The target was a YdhG-like domain-containing protein, possibly represented here by a single domain. The binding site lay mostly on helices, with a small contribution from a loop. No binding experiments were performed, and all structures and outcomes were computed.

Target sequence: MAKKDKVNAGFTDEEKLAMAERAKELASIRKKVSKPNLEDSEKEVLLKFSEMGEPDRTIATNLHALIKEIDARLTPRTWYGMPAYEKNGSVLLFFQERRKFKTRYATVGFSGKANLDNGTIWPNAFAVVEWNYEVCKRLKELITIAIS

Starting binder, a 126-residue nanobody: QVQLVETGGGLVQPGGSLRLSCTASGFKIRYKFLNWVRQAPGKGLEWLSGINGTLDIKYYADSVKGRFTISRDNAKNTLYLQMNSLQPDDTAVYFCAKAPFYTPDLSKINANFDYWGQGTQVTVSS

Predicted structure:
Amino acid sequence: MAKKDKVNAGFTDEEKLAMAERAKELASIRKKVSKPNLEDSEKEVLLKFSEMGEPDRTIATNLHALIKEIDARLTPRTWYGMPAYEKNGSVLLFFQERRKFKTRYATVGFSGKANLDNGTIWPNAFAVVEWNYEVCKRLKELITIAIS
Amino acid sequence: QVQLVETGGGLVQPGGSLRLSCTASGFKIRYKFLNWVRQAPGKGLEWLSGINGTLDIKYYADSVKGRFTISRDNAKNTLYLQMNSLQPDDTAVYFCAKAPFYTPDLSKINANFDYWGQGTQVTVSS
Repeated sequence: MAKKDKVNAGFTDEEKLAMAERAKELASIRKKVSKPNLEDSEKEVLLKFSEMGEPDRTIATNLHALIKEIDARLTPRTWYGMPAYEKNGSVLLFFQERRKFKTRYATVGFSGKANLDNGTIWPNAFAVVEWNYEVCKRLKELITIAIS
Repeated sequence: QVQLVETGGGLVQPGGSLRLSCTASGFKIRYKFLNWVRQAPGKGLEWLSGINGTLDIKYYADSVKGRFTISRDNAKNTLYLQMNSLQPDDTAVYFCAKAPFYTPDLSKINANFDYWGQGTQVTVSS
């Protein structure tokens, strides 16, 4: 009885893994006494892409290229083990591959830093099944608004 | 303005080698899907090779696999095609071309290039 109470009531295995990845990320940040190396943070994100399955690897790499085209100041890094893009030191958007939480789609999610407000209700996460011209066009519009 | 300029074509004997260059201006090639395509006399366009710039993943048509090598230098903003073991049926105008985004389904690639170079002539004959 007591042992099972310690063994994660309420968290899935995927959530436990994400929390463990975040702990490693925070520990790595604390060890850095010099300026952060932006090339190293991008390399970590690119490594996550290479580990993804299709179609999510294609979606993630095209999203990355699109973000760099829109505003190279958005800084890629890993965040809860996922690719994320920061503006002014805060995560603005992230990419969640479908196998991470066993969904039928990948997710492009926006934080509260994104300038997407529209009335009293607006979407801040988008399911992406595959990359095509319509997805590219729509994400370009959304990201351009989100960073404004 | 976006521009692609091919150089390095010429006359070469069968079995010979050439290296083509494609210098880009108006954009950085680092994250782009860049490709080599050729058109032999009286023939249509044939896709040869491409590179997914973000992951540095390279692709080849079966007709050139093992003989041609795609590469790039991001600092010089230049794409390359090393062509070895050239034969007379490799005679063509060679183009570099940019796709608007990467796709792993290469069967659809030939219709979707948004920018093309002017081409460089490669002639393989004795």

Residues are numbered sequentially along each chain, not by an antibody scheme. Initially, binder Y31 in CDR1 lay against target E42, H64, A65 and K68, while T54 and L55 in CDR2 covered a patch around target F49 and T61. In CDR3, F101 met the surface around target W131, and Y102 and P104 rested on target T58. Each variant was made from the best design so far, called the template.

## Variant 1: F101->I

Due to F101->I, the predicted interaction was severely undermined. The binder's phenylalanine had nestled against target W131, N132, Y133 and C136, whereas the isoleucine variant could not be placed reliably. This partly aromatic patch probably suited a flat ring better than a smaller, branched side chain.

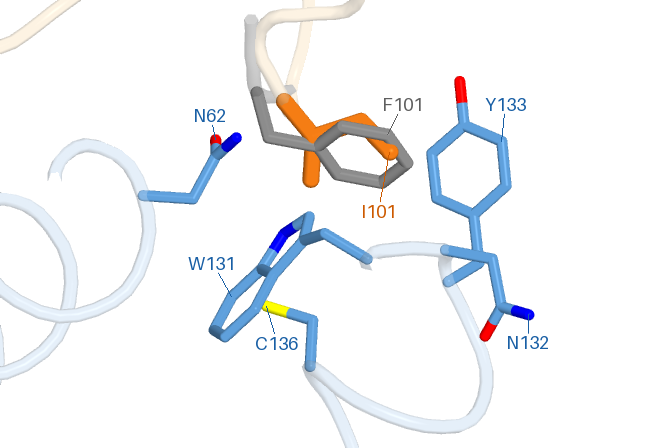
F101->I near target W131, N132, Y133 and C136, with the old side chain gray, the new one orange and target residues blue. These views use one predicted model apiece and draw its polar contacts as dashes; the text goes by what most predictions agree on, which may be fewer bonds.

## Variant 2: D56->G, P100->A

The variant carrying D56->G in CDR2 and P100->A in CDR3 was predicted to bind about as well as the template. Neither original residue touched the target consistently, nor did G56. Binder A100 reached target Y133, and binder K32 gained a salt bridge to target E69. These contacts brought no evident net benefit, and the template was unchanged.

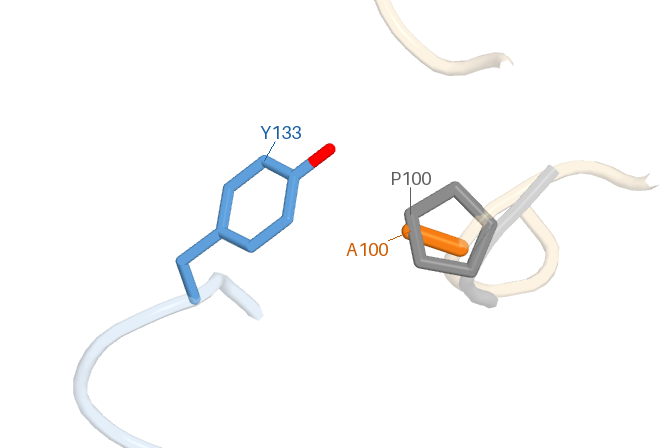
P100->A beside target Y133.

## Variant 3: N52->L, T54->L, Y102->T

With N52->L, T54->L and Y102->T in place, modelled binding was far weaker than for the template. Binder N52 had grazed target T61, and T54 had sat against target F49, T61 and H64. Binder Y102 had contacted target T58 and made a backbone hydrogen bond to N62. No dependable complex emerged. Crowding in CDR2 or loss of the tyrosine ring could have been responsible.

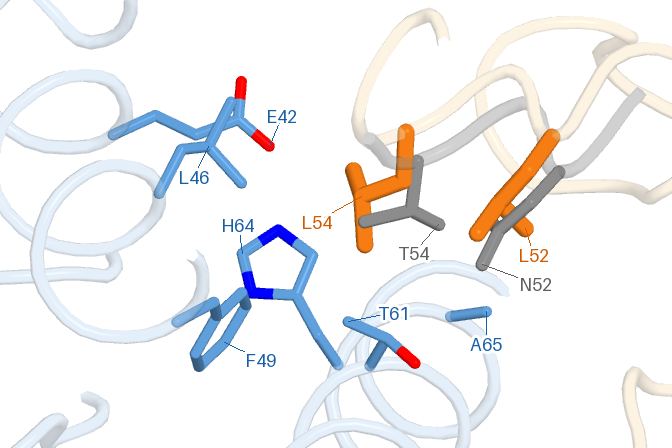
T54->L and N52->L near target F49, T61 and H64.

## Variant 4: Y31->E

Introducing Y31->E gave much looser predicted binding. Binder Y31 had hydrogen-bonded to target E42 while lying against E42, H64, A65 and K68. With glutamate, the binding geometry became uncertain, plausibly because the swap removed the ring and brought a negative charge close to E42.

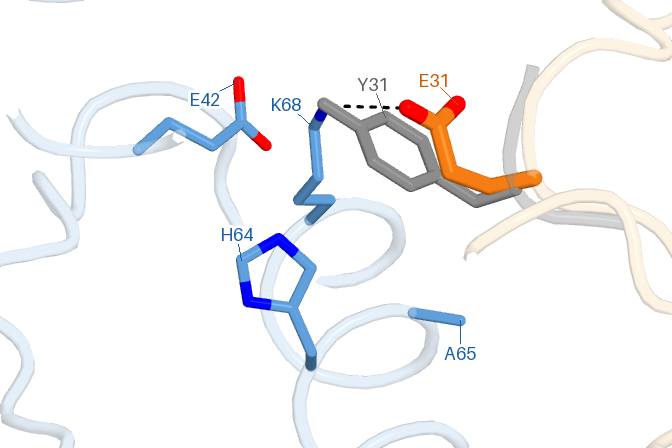
Y31->E among target E42, H64, A65 and K68.

## Variant 5: F101->Y, Y102->Q

In this binder, F101->Y with Y102->Q sharply reduced predicted binding. The original pair had spanned the target's W131 patch, T58 and N62, but the variant found no convincing placement. The added hydroxyl at 101 may have been hard to bury, or glutamine may have covered T58 poorly.

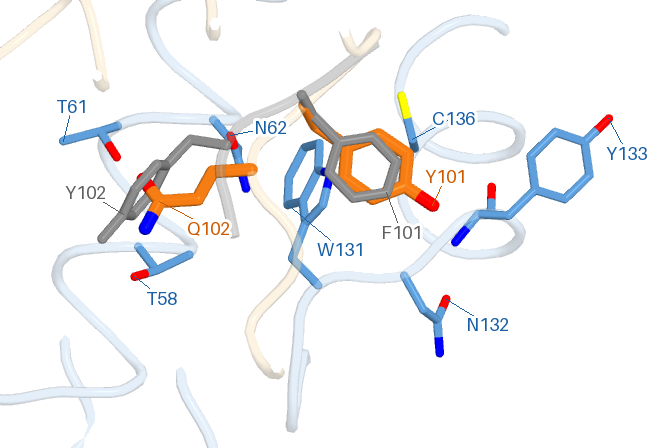
F101->Y and Y102->Q near target T58, N62, W131 and Y133.

## Variant 6: F33->T, N52->Q, P100->A

Due to F33->T, N52->Q and P100->A, the modelled interaction was reinforced, and this variant became the template. Binder Q52, a methylene longer than asparagine, turned a marginal contact with target T61 into a hydrogen bond. Positions 33 in CDR1 and 100 in CDR3 made no stable target contact before or after. Binder K32 again paired with target E69. Because that salt bridge and P100->A had appeared without benefit in variant 2, glutamine was a likely contributor, although this variant did not isolate it.

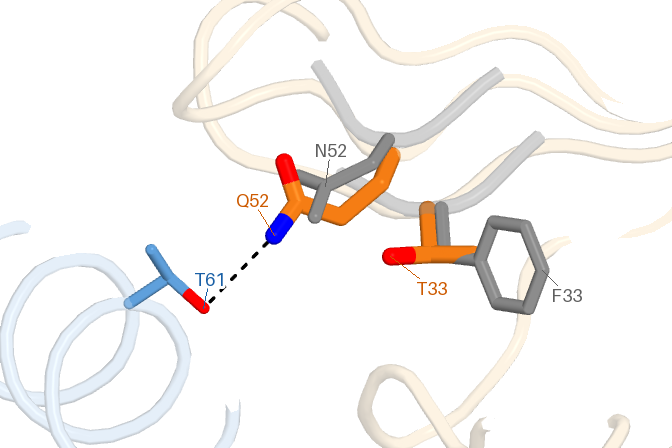
N52->Q and F33->T with target T61.

## Variant 7: T54->V

The T54->V variant was predicted to bind more tightly than the template and replaced it. Binder V54 kept the contacts with target F49, T61 and H64 and added A65. Valine resembles threonine in shape but has a methyl in place of the hydroxyl, which probably matched this largely nonpolar patch better.

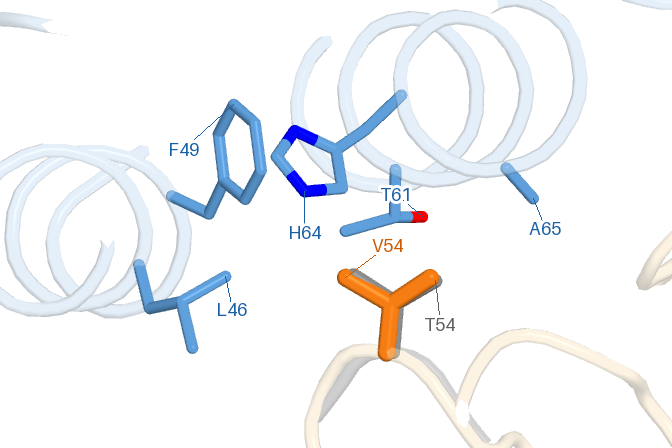
T54->V near target F49, T61, H64 and A65.

## Variant 8: K32->Y, A111->Y

With K32->Y in CDR1 and A111->Y in CDR3, computed binding was far weaker than for the template. There, binder K32 had formed the salt bridge to target E69, and A111 a backbone hydrogen bond to target Y133. The variant had no well-defined position on the target. Loss of the positive charge, the bulk of the new rings, or both may have caused this.

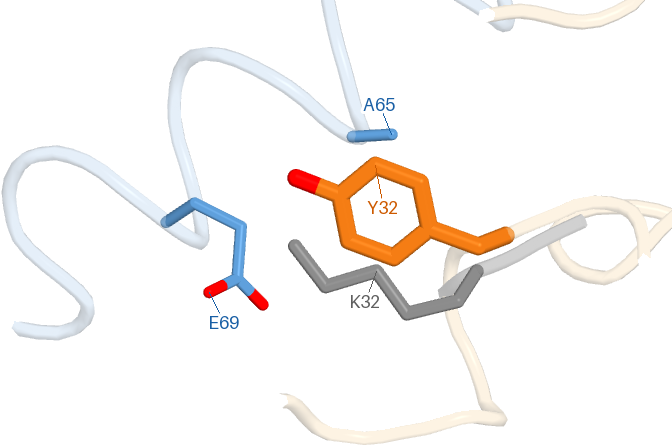
K32->Y beside target A65 and E69.

## Variant 9: Y31->R

When Y31->R was introduced, predicted binding became much looser. The tyrosine's fit against target E42, H64, A65 and K68 gave way to an unreliable complex. Arginine could in principle pair with E42, so this result and Y31->E together suggested that neither charge could substitute for tyrosine's ring and hydroxyl.

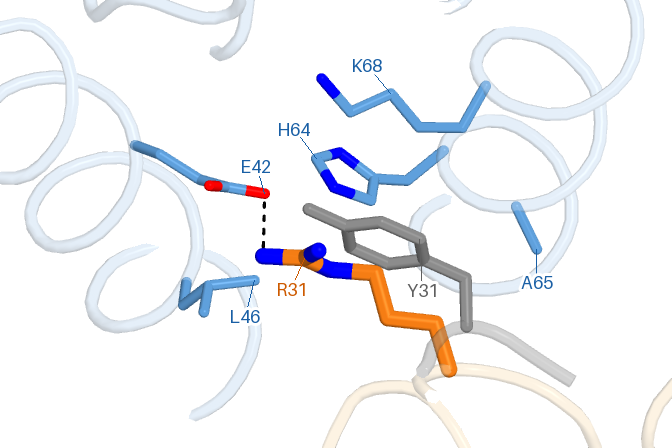
Y31->R among target E42, H64, A65 and K68.

## Variant 10: V54->I, N112->E

In this binder, V54->I with N112->E greatly reduced modelled binding. Binder I54 touched the same target residues as valine, but binder Y31 lost contact with target A65. In CDR3, N112 had made backbone and side-chain hydrogen bonds to target Y133, whereas E112 had no lasting contact. The lost bonds offered one explanation, and displacement by the larger isoleucine another.

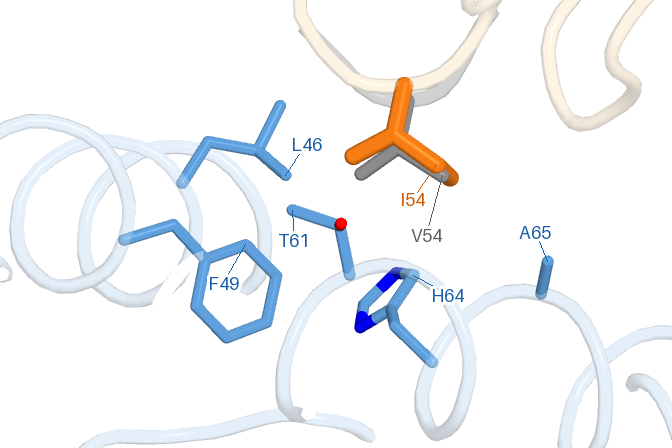
V54->I near target F49, T61, H64 and A65.

## Variant 11: Y31->W, Y102->Q

Due to Y31->W and Y102->Q, the computed interaction was badly undermined. Binder Y31 had hydrogen-bonded to target E42, and Y102 had engaged target T58 and N62, but the variant yielded no trustworthy arrangement. Tryptophan is larger and lacks the hydroxyl, so it may have fitted poorly. However, Y102->Q, shared with variant 5, could also have accounted for the loss.

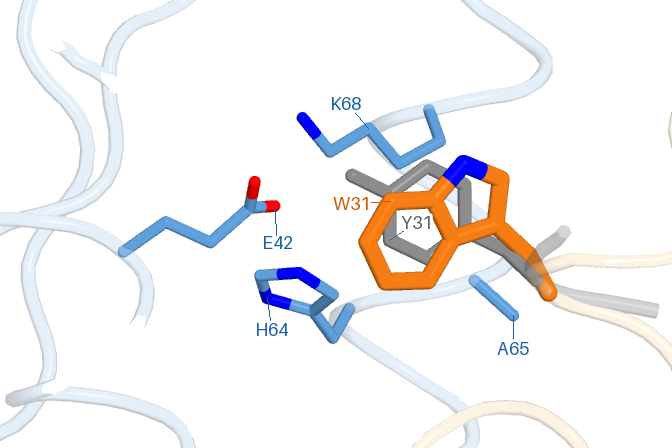
Y31->W among target E42, H64, A65 and K68.

## Variant 12: R30->G, Q52->V, Y102->R

The variant with R30->G, Q52->V and Y102->R was predicted to bind far more weakly than the template, and its placement was uncertain. Binder R30 in CDR1 had only brushed target L46. Valine's side chain could not reproduce the Q52 hydrogen bond to target T61, and arginine replaced the ring on target T58 with a flexible, charged chain. Any of these changes may have contributed.

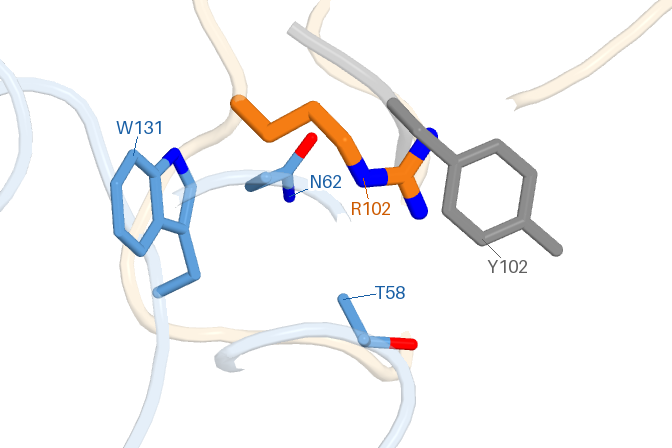
Y102->R near target T58, N62 and W131, with the variant superimposed on the template's pose.

## Variant 13: A111->S, F113->L

With A111->S and F113->L in place, predicted binding was stronger than for the template, and both CDR3 swaps were carried forward. Binder A111 had made a backbone hydrogen bond to target Y133, which F113 had only skimmed. Neither new residue contacted the target consistently, so the contacts did not explain the gain.

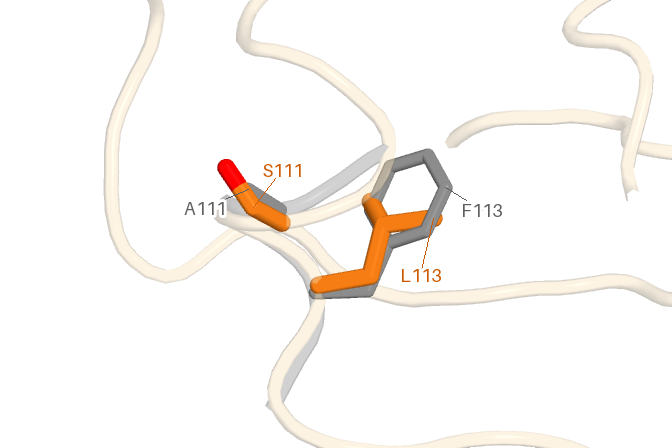
A111->S and F113->L, with no target residue close enough to be drawn.

## Variant 14: Q52->N

Introducing Q52->N led to much looser modelled binding. Restoring the binder's original asparagine reduced the hydrogen bond with target T61 to a glancing contact. This swap isolated position 52 and supported the inference that glutamine's extra reach had mattered in variant 6.

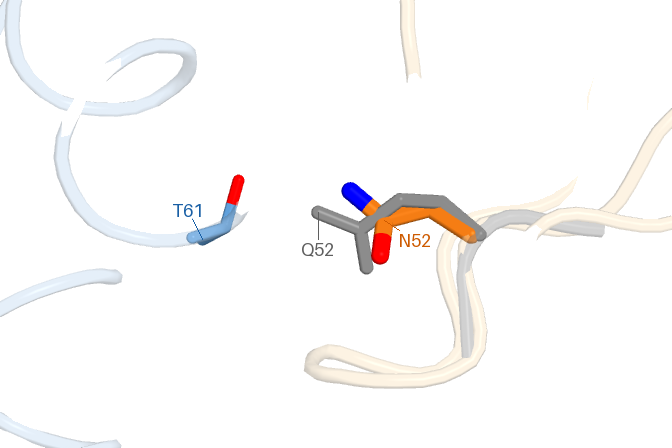
Q52->N beside target T61.

## Variant 15: Q52->Y

In this binder, Q52->Y strongly reduced predicted binding. The tyrosine still hydrogen-bonded to target T61 and also pressed against it. Elsewhere, however, binder L55 lost contact with target L46, as did binder F101 with target C136. The bulky ring may have shifted the nanobody, preserving a local bond at the expense of the wider fit.

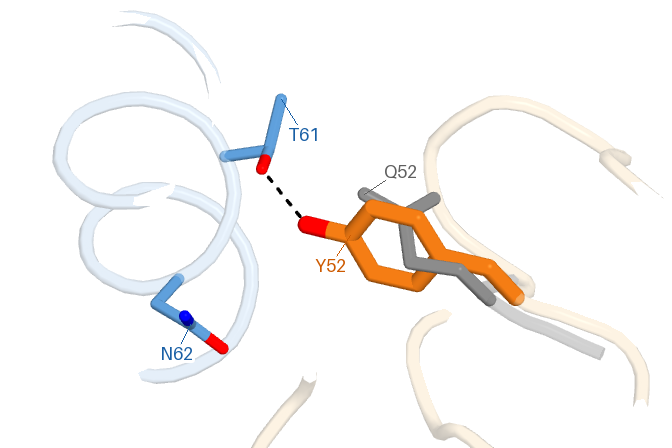
Q52->Y beside target T61 and N62.

## The final design

Variant 13 was the best overall, with far stronger predicted binding than the starting nanobody and a confidently modelled interface. It carried F33->T, N52->Q, T54->V, P100->A, A111->S and F113->L.

Final sequence: QVQLVETGGGLVQPGGSLRLSCTASGFKIRYKTLNWVRQAPGKGLEWLSGIQGVLDIKYYADSVKGRFTISRDNAKNTLYLQMNSLQPDDTAVYFCAKAAFYTPDLSKINSNLDYWGQGTQVTVSS

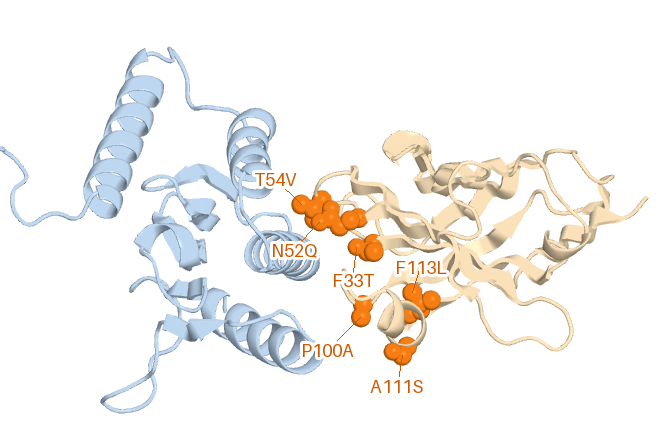
The final complex, with the target pale blue, the binder pale orange and side chains that differ from the start shown as orange spheres.

The predictions favored an aromatic anchor in each of CDR1 and CDR3: tyrosine at binder position 31, hydrogen-bonded to target E42, and phenylalanine at 101, against target W131, N132, Y133 and C136. In CDR2, they favored glutamine at 52, long enough to reach target T61 yet slender, and the compact, nonpolar valine at 54.

The interface also included binder K32 paired with target E69, binder L55 against target L46, F49, R57 and T61, and binder Y102 at target T58 and N62. The case for a positive charge, an aliphatic chain and a ring at these respective positions was less direct, since L55 was never varied and the others changed only alongside further swaps.

The predictions argued against glutamate or arginine at 31, isoleucine at 101, and a shorter amide or bulky ring at 52. Larger side chains at 54, tyrosine at 101 or 111, and glutamate at 112 also warranted caution, although each was tried only in combination.